# Stepwise changes to a nanobody against RPABC1

The target was RPABC1, a subunit of DNA-directed RNA polymerases I, II and III, from Chytridiomycetes.

Target sequence: MSSAMTPEEEEASRLYRIFKTLLEMVSDRGYQVSQAQSGQSLEEFKQIYCPNGKPDRPNMSFIVKYPDERGGDELLVVFHDEKVGKEIIKMIFKRMEEMRYSRGILVFQKSLTSQAAQIVQEMQQTYHLELFKENELLVNITRHILVPAHEVMSDAEKKQLLQRYRLKEQQLPRIQLGDPIAKYYGLKRGQVVRIIRPSETAGKYVTYRLCW

Starting nanobody sequence: QVQLVESGGGLVQAGGSLRLSCAASGRTDDIVLMGWFRQAQGKEREFVATIFVAVGLTYYTNSVKGRFTISRDDATNTVYLQMNSLKPEDTAIYYCAATTIDNFKDYPTADSYDYWGQGTQVTVSS

A model of the two together, with the target as the first chain:
Amino acid sequence: MSSAMTPEEEEASRLYRIFKTLLEMVSDRGYQVSQAQSGQSLEEFKQIYCPNGKPDRPNMSFIVKYPDERGGDELLVVFHDEKVGKEIIKMIFKRMEEMRYSRGILVFQKSLTSQAAQIVQEMQQTYHLELFKENELLVNITRHILVPAHEVMSDAEKKQLLQRYRLKEQQLPRIQLGDPIAKYYGLKRGQVVRIIRPSETAGKYVTYRLCW
Amino acid sequence: QVQLVESGGGLVQAGGSLRLSCAASGRTDDIVLMGWFRQAQGKEREFVATIFVAVGLTYYTNSVKGRFTISRDDATNTVYLQMNSLKPEDTAIYYCAATTIDNFKDYPTADSYDYWGQGTQVTVSS
Repeated sequence: MSSAMTPEEEEASRLYRIFKTLLEMVSDRGYQVSQAQSGQSLEEFKQIYCPNGKPDRPNMSFIVKYPDERGGDELLVVFHDEKVGKEIIKMIFKRMEEMRYSRGILVFQKSLTSQAAQIVQEMQQTYHLELFKENELLVNITRHILVPAHEVMSDAEKKQLLQRYRLKEQQLPRIQLGDPIAKYYGLKRGQVVRIIRPSETAGKYVTYRLCW
Repeated sequence: QVQLVESGGGLVQAGGSLRLSCAASGRTDDIVLMGWFRQAQGKEREFVATIFVAVGLTYYTNSVKGRFTISRDDATNTVYLQMNSLKPEDTAIYYCAATTIDNFKDYPTADSYDYWGQGTQVTVSS
């Protein structure tokens, strides 16, 4: 039998992959993700988010929370299925304001208008809205063997590292804010990642980079 | 459903440069990884470089790091391999390869790539 899928079935399958990658990403950042979401099958996904066979991207939006011991930080995740103009960005910021969230992720299908992109940049100090194009989330790049394990260090771990090796933070090699891995973890300027590579002689090889 | 066409090969003296191109056509929306392999006479096909096409993350085999650069042009679905400081050891047939969503695997081996070009000869003379 030919495995020819309809365009709608292909789109649903792609969105399911994007949704799974996004859940893995926020989970890797330390947010709580339910077993129901993480264990969801393609058929369950389609029943919820693809009524009448067509995906409903706005309905895919959700909220994730940090555990209470970390201050209960919350993240709003929004999907949008059209070209993102300034009106959509303003609506997202209004929602964040009403919920008192300072962080969000917008997953967009095609593009943002220049005005929308400008508003996102202008508001970064008040509302930090991360932007992901859907195709960036089709696969989880951090699961590929070419990509070494990255662990985001706490402020306490960073301080201990610098004290142990008698380093100033500017002496660390850098990872740029625009680096795809920095973007995956939502790194902020000043955070340090521990990079763990396999080593044939030592079992593993550990390096550190300062996000700047 | 994806076709890959390489170009840019040729003869060059040691220390010189070449730029290879790989144009993808067909169902290109499903491509997540593109890369270059090479096969010297009498040797196994070996990994050279790869790029995660959506995010631009790149990886290189050790022998080409600092000399070769892989890049892409989203508008034309074309991936480039800029080869600088070429050595006679770089002489090989260079193949473009692509992996789609359905066949995305852990290893950068020939088995993990769904589609291949016909190859372009690069010859580096001393």

All structures and binding effects here were predicted by computer rather than measured, and residues are numbered sequentially along each chain.

## Step 1: T50I and F104Y

In the binder's CDR2, T50 grazed target L146, while F104 in CDR3 lay against target V139 and H144. The T50I/F104Y variant was built from the starting design. It was predicted to be the stronger binder and became the running best.

I50 packed against L146, Y104 kept the old ring's partners, and binder D106 reached target R143 and H144. Extra nonpolar contact may have helped, but neither change was tested alone.

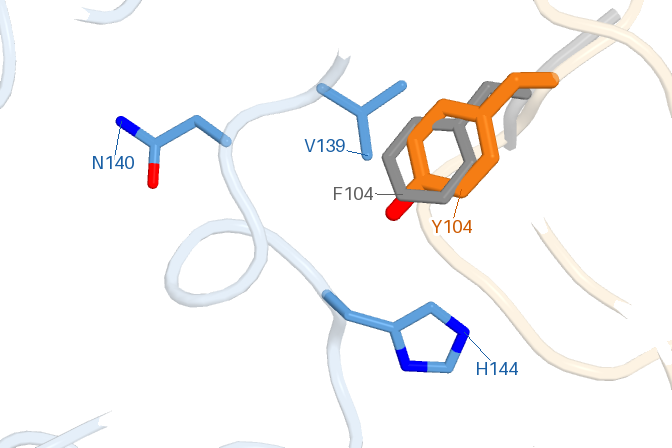
F104Y beside target V139, N140 and H144, with the old side chain gray, the new one orange and target residues blue. Throughout, dashed lines are the polar contacts of just the one model drawn; the discussion ignores those that don't recur across predictions.

## Step 2: Y59L

Binder Y59, in CDR2, rested on target L146 and V147. The predicted affinity of the Y59L variant came out ahead of the running best, and the change was kept.

L59 held both contacts and added target H144, while binder I50 switched from L146 to H144. A compact, branched side chain probably fitted this largely nonpolar loop better than a ring.

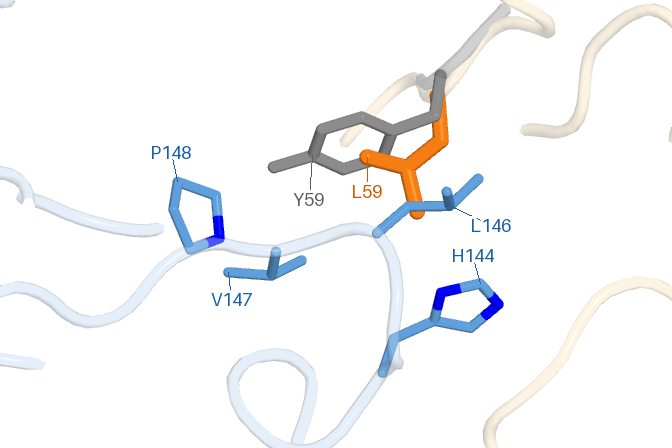
Y59L with target H144, L146, V147 and P148.

## Step 3: T58A, D106G and Y107E

Binder T58, in CDR2, had no lasting target contact. In CDR3, D106 packed against target R143 and H144 and shared a backbone hydrogen bond with I145, while Y107 skimmed H144 and I145. After T58A, D106G and Y107E, the modelled interface was plausibly as stable as before, so the running best stayed.

A58 made no steady contact either, and G106 only brushed the target. However, E107 settled on I145 and binder P108 on L146, so gains may have offset losses.

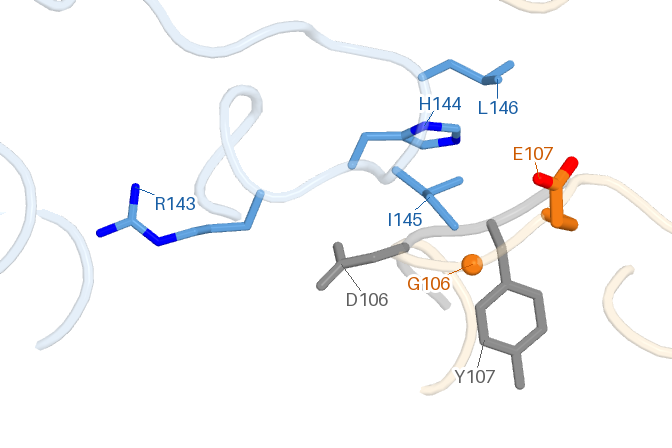
D106G and Y107E with target R143, H144, I145 and L146.

## Step 4: I50M and Y104I

Binder I50 touched target H144, and Y104 touched target V139. The binder bearing I50M and Y104I was predicted to stick far worse than the running best, and was dropped.

Both new residues kept those partners, but binder D106 lost its packing on R143 and H144. The ring at 104 may have supported CDR3, though the methionine could share the blame.

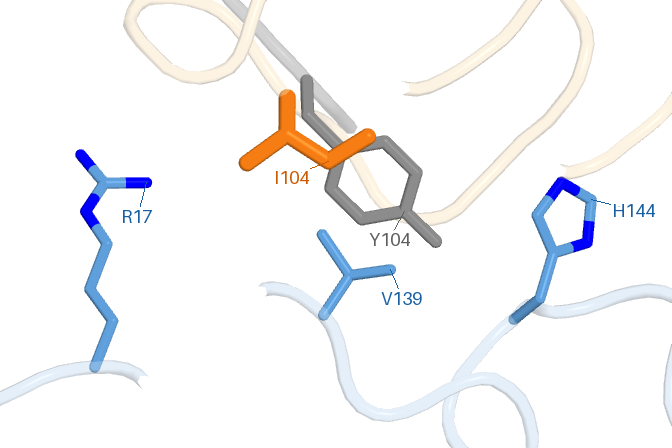
Y104I with target R17, V139 and H144.

## Step 5: F52Y

Binder F52, in CDR2, sat against target V139, I141 and H144. In silico, F52Y left affinity about unchanged, and it was not carried forward.

Y52 kept the same partners, suggesting that the ring did the work and the hydroxyl was tolerated. In CDR3, the backbone bond from D106 to target I145 gave way to one from Y107 to target R143.

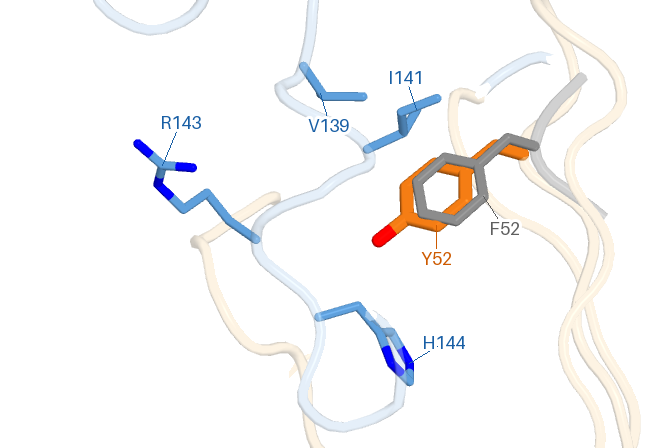
F52Y with target V139, I141, R143 and H144.

## Step 6: L57F

Binder L57, in CDR2, contacted a hydrophobic patch formed by target I141, P180 and I181. Set against the running best, the L57F variant was a weaker predicted binder, so leucine stayed.

F57 covered the same patch and reached target V147, while binder A54 lost target E136. These contacts did not clearly explain the decline: touching more of the target was not enough.

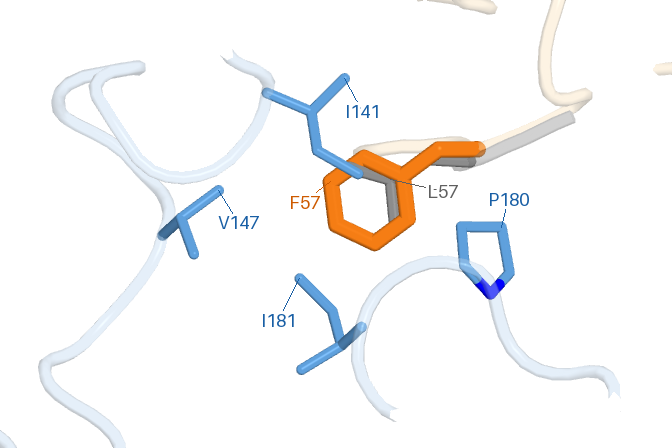
L57F with target I141, V147, P180 and I181.

## Step 7: F52V and D106Q

Binder F52 packed on target V139, I141 and H144, and D106 engaged target R143 through I145. The F52V/D106Q variant, built from the running best, was predicted to be much the weaker binder and was discarded.

V52 hardly reached V139 and I141. Q106 hydrogen-bonded to target E24 but lost the backbone link to I145, and the salt bridge from binder D102 to target R17 disappeared. Valine probably underfilled the ring's space, although either change could have contributed.

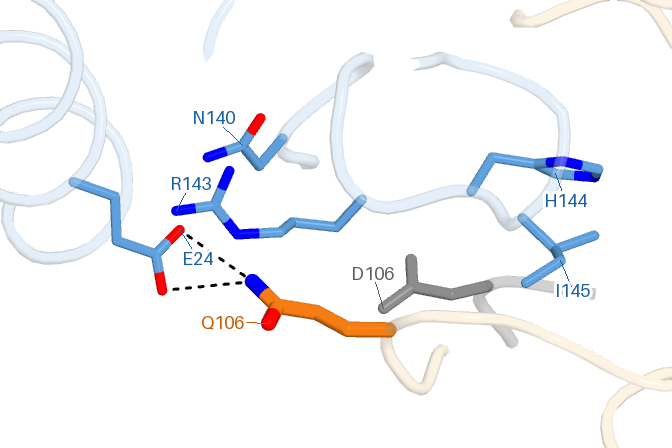
D106Q with target E24, N140, R143, H144 and I145.

## Step 8: L57V

Binder L57 spanned target I141, P180 and I181. The computed affinity of the L57V variant came out far behind the running best, which was retained.

V57 still met I141 and P180 but no longer I181. One carbon shorter and branched closer to the backbone, valine apparently could not cover the patch.

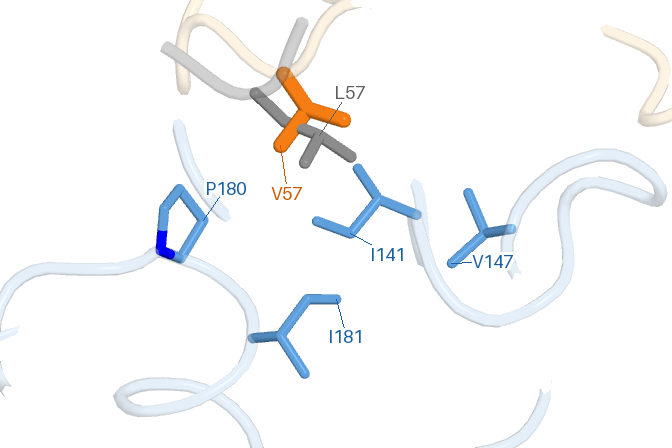
L57V with target I141, V147, P180 and I181.

## Step 9: G56Y

Binder G56, in CDR2, made glancing contact with target P180. After G56Y, the predicted interface was plausibly far less stable, and glycine was kept.

The variant could not be placed on the target reliably, leaving no contacts to interpret. A large aromatic side chain may have been too bulky here.

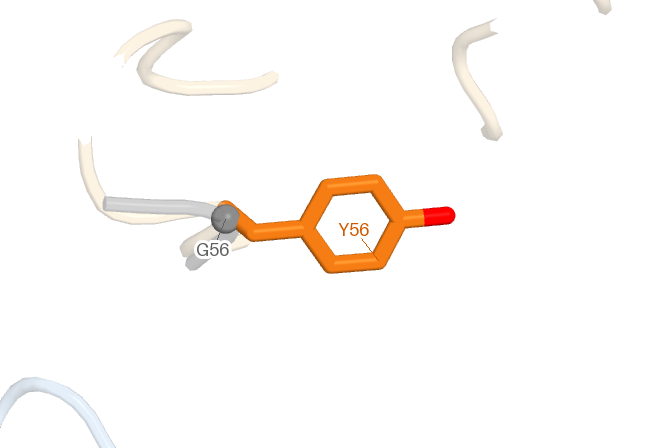
G56Y, with no target residue close enough to be drawn.

## Step 10: I50A, L57V and Y104A

Binder I50 lay on target H144, L57 on I141, P180 and I181, and Y104 on V139. The binder bearing I50A, L57V and Y104A was expected to stick far worse than the running best, and was set aside.

No trustworthy binding arrangement emerged. All the changes removed packing surface, but L57V alone had already been costly, so the effect of the alanines remained unknown.

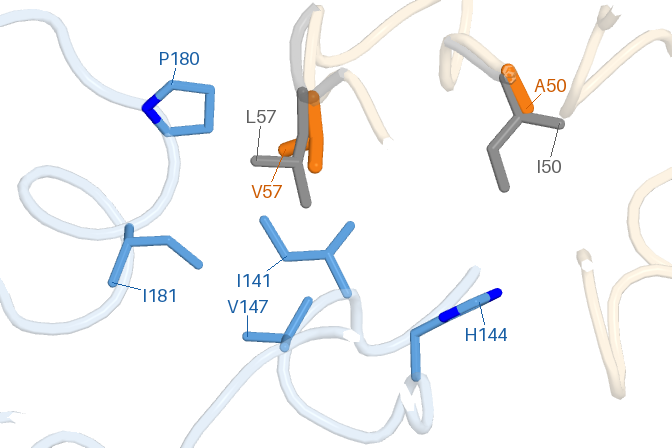
L57V and I50A, laid onto the earlier design's pose, with target I141, H144, V147, P180 and I181.

## Step 11: F52Q

The ring of binder F52 leaned on target V139, I141 and H144. In silico, F52Q lowered affinity sharply, and the running best stood.

The model found no convincing position for this variant. Since tyrosine had been tolerated, the site probably needed a broad aromatic face, which a flexible, polar glutamine could not supply.

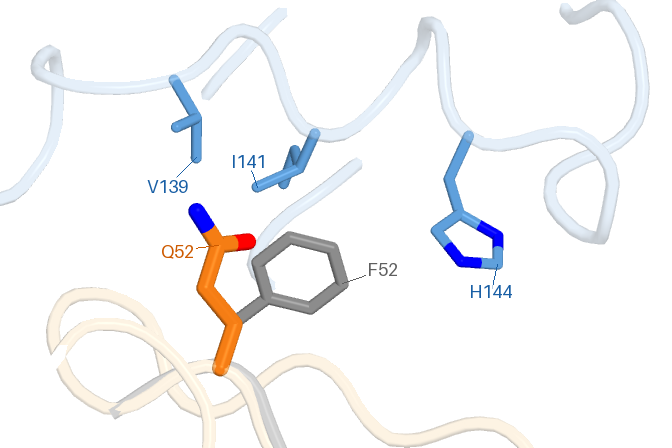
F52Q, laid onto the earlier design's pose, with target V139, I141 and H144.

## Step 12: L57Y and D102S

Binder L57 covered target I141, P180 and I181, while D102 in CDR3 formed a salt bridge with target R17. The L57Y/D102S variant was predicted to be a roughly equivalent binder to the running best, and was not adopted.

Y57 kept the patch and added V147, as phenylalanine had, while S102 only grazed R17. Neither a ring at 57 nor the loss of this salt bridge was therefore always harmful, though the changes may have masked each other.

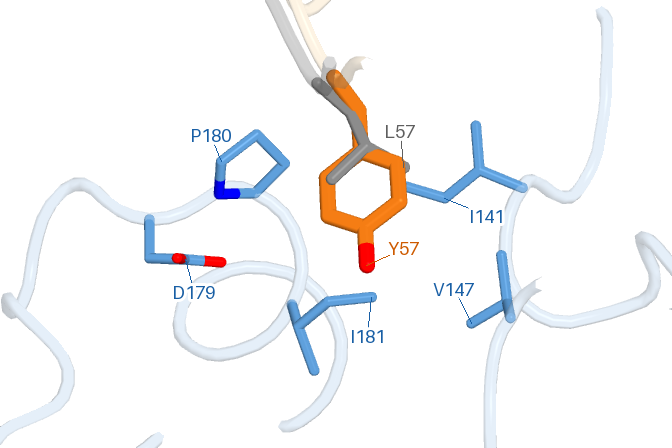
L57Y with target I141, V147, D179, P180 and I181.

## Step 13: I50T, D106G and Y107E

Binder I50 packed on target H144, D106 met R143 and H144 and bonded to the backbone of I145, and Y107 lightly touched H144 and I145. The I50T/D106G/Y107E variant was built from the running best. It was the stronger predicted binder and became the new running best, with position 50 back to threonine.

T50 and E107 made only faint contact, and G106 kept the backbone bond to I145. Gains appeared elsewhere: binder D30 formed a salt bridge with target R14, the backbone of I101 bonded to target R17, and Y104 bonded to the backbone of target N140.

Glycine's flexibility may have let CDR3 settle. Yet the same CDR3 changes had brought no gain alongside T58A and I50 in step 3, so their value seemed to depend on context.

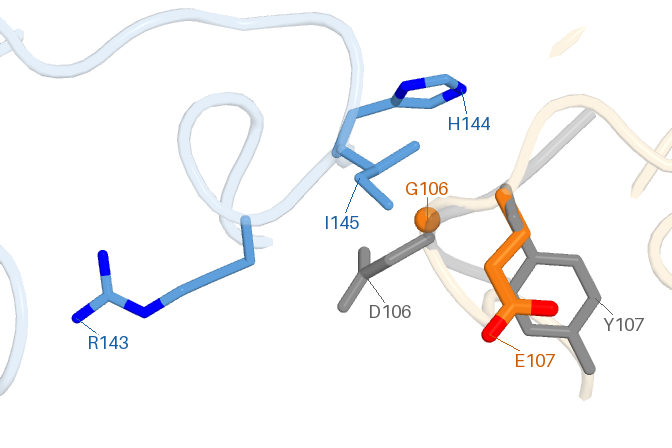
D106G and Y107E with target R143, H144 and I145.

## Step 14: F52V and Y104W

Binder F52 contacted target V139, I141 and H144, while Y104 packed on V139 and hydrogen-bonded to the backbone of N140 and H144. The modelled affinity of the F52V/Y104W variant came out far behind the running best, and neither change was kept.

V52 again fell short of its partners. W104 spread across V139, N140, I141 and H144 but lacked the bond to N140, and the D30 and I101 links to target R14 and R17 were lost. F52V was a likely cause, so tryptophan could not be judged separately.

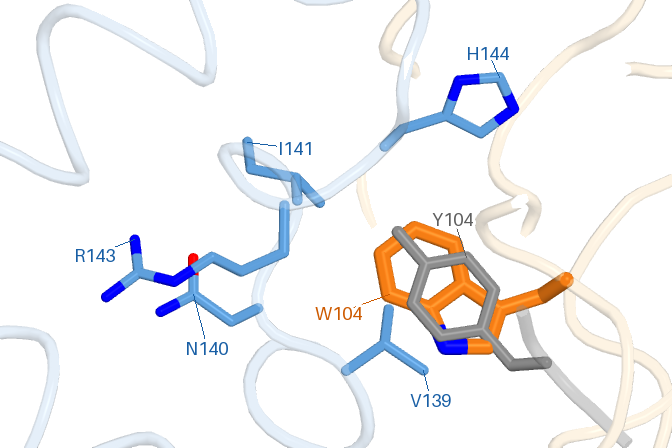
Y104W with target V139, N140, I141, R143 and H144.

## Step 15: I101A and Y104V

Binder I101, in CDR3, packed on target R17 and L138 and bonded to R17 through its backbone. Y104 rested on target V139 and bonded to the backbone of N140 and H144. After I101A and Y104V, the computed interface was plausibly much less stable, and the variant was rejected.

A101 retained only packing on R17, and V104 only packing on V139. Losing both nonpolar surface and hydrogen bonds probably loosened CDR3, though the cost could not be divided between the changes.

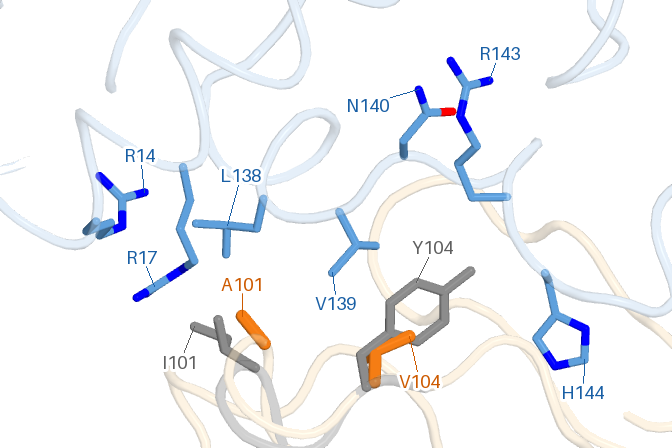
Y104V and I101A with target R14, R17, L138, V139, N140 and H144.

## Step 16: V32A

Binder V32, in CDR1, touched target V139. The binder bearing V32A was predicted to stick about as well as the running best, which stayed in place.

A32 scarcely met V139, and the D30 salt bridge to target R14 was lost. Binder I101 picked up contact with V139, perhaps compensating.

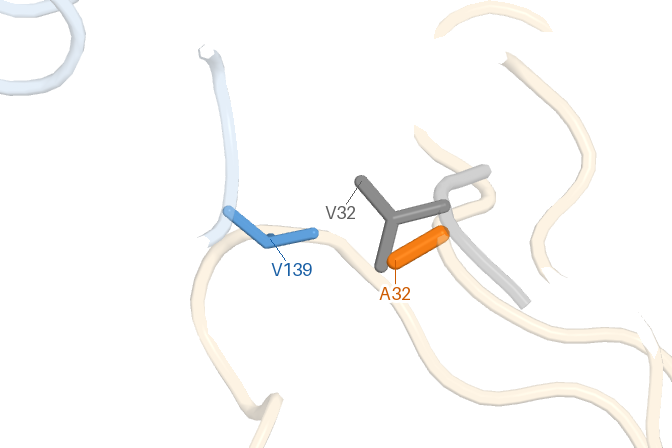
V32A with target V139.

## Step 17: G56P

Binder G56 lay just within reach of target P180. In silico, G56P did not appreciably alter affinity, and it was not taken up.

P56 packed against P180, while binder L57 lost target I181 and A54 lost target E136, plausibly an even trade. The position thus accepted a compact residue, although it had not accepted tyrosine.

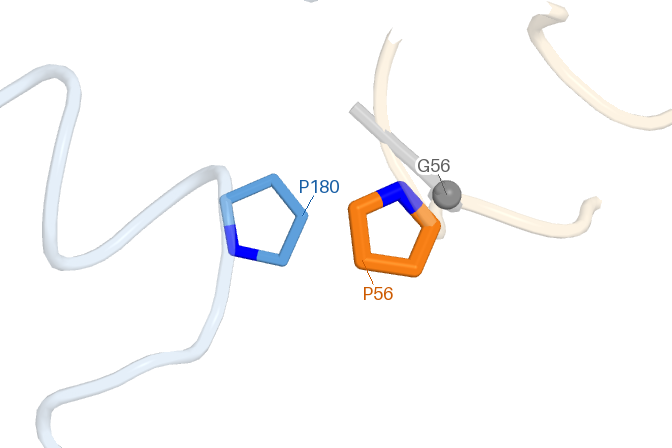
G56P with target P180.

## The final design and what the target wants

The overall best design came from step 13 and differed from the start by Y59L, F104Y, D106G and Y107E. It was predicted to bind far better than the starting nanobody, with a confidently modelled interface.

Final sequence: QVQLVESGGGLVQAGGSLRLSCAASGRTDDIVLMGWFRQAQGKEREFVATIFVAVGLTLYTNSVKGRFTISRDDATNTVYLQMNSLKPEDTAIYYCAATTIDNYKGEPTADSYDYWGQGTQVTVSS

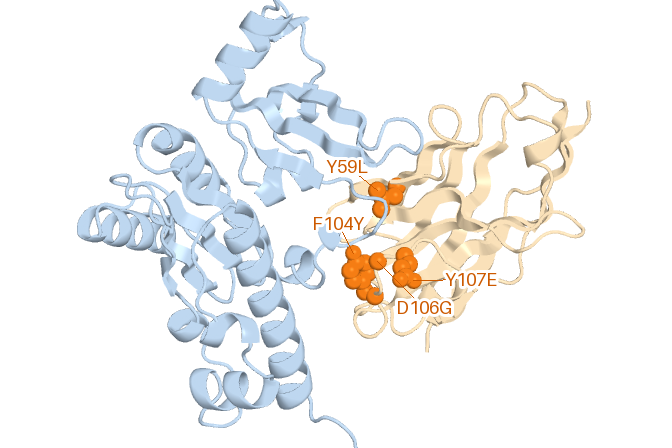
The whole final complex, with the target pale blue, the binder pale orange and the side chains that differ from the start as orange spheres.

The predictions favored close nonpolar packing by CDR2: phenylalanine or tyrosine at binder position 52 against target V139, I141 and H144, leucine at 57 on I141, P180 and I181, and leucine at 59 on H144, L146 and V147. In CDR3, they favored I101 against target R17 and L138, Y104 bonding to the backbone of N140 and H144, and G106 pairing with the backbone of I145, although these positions were only changed in combination. Binder D30 and D102 complemented target R14 and R17, but each salt bridge could be lost in a variant with little predicted cost.

The predictions argued against small or polar aliphatic residues at 52, valine or phenylalanine at 57, and a bulky ring at 56. Every variant without a ring at 104 also fared poorly, though each carried other changes. Alanine at 32 and proline at 56 were tolerated without being preferred.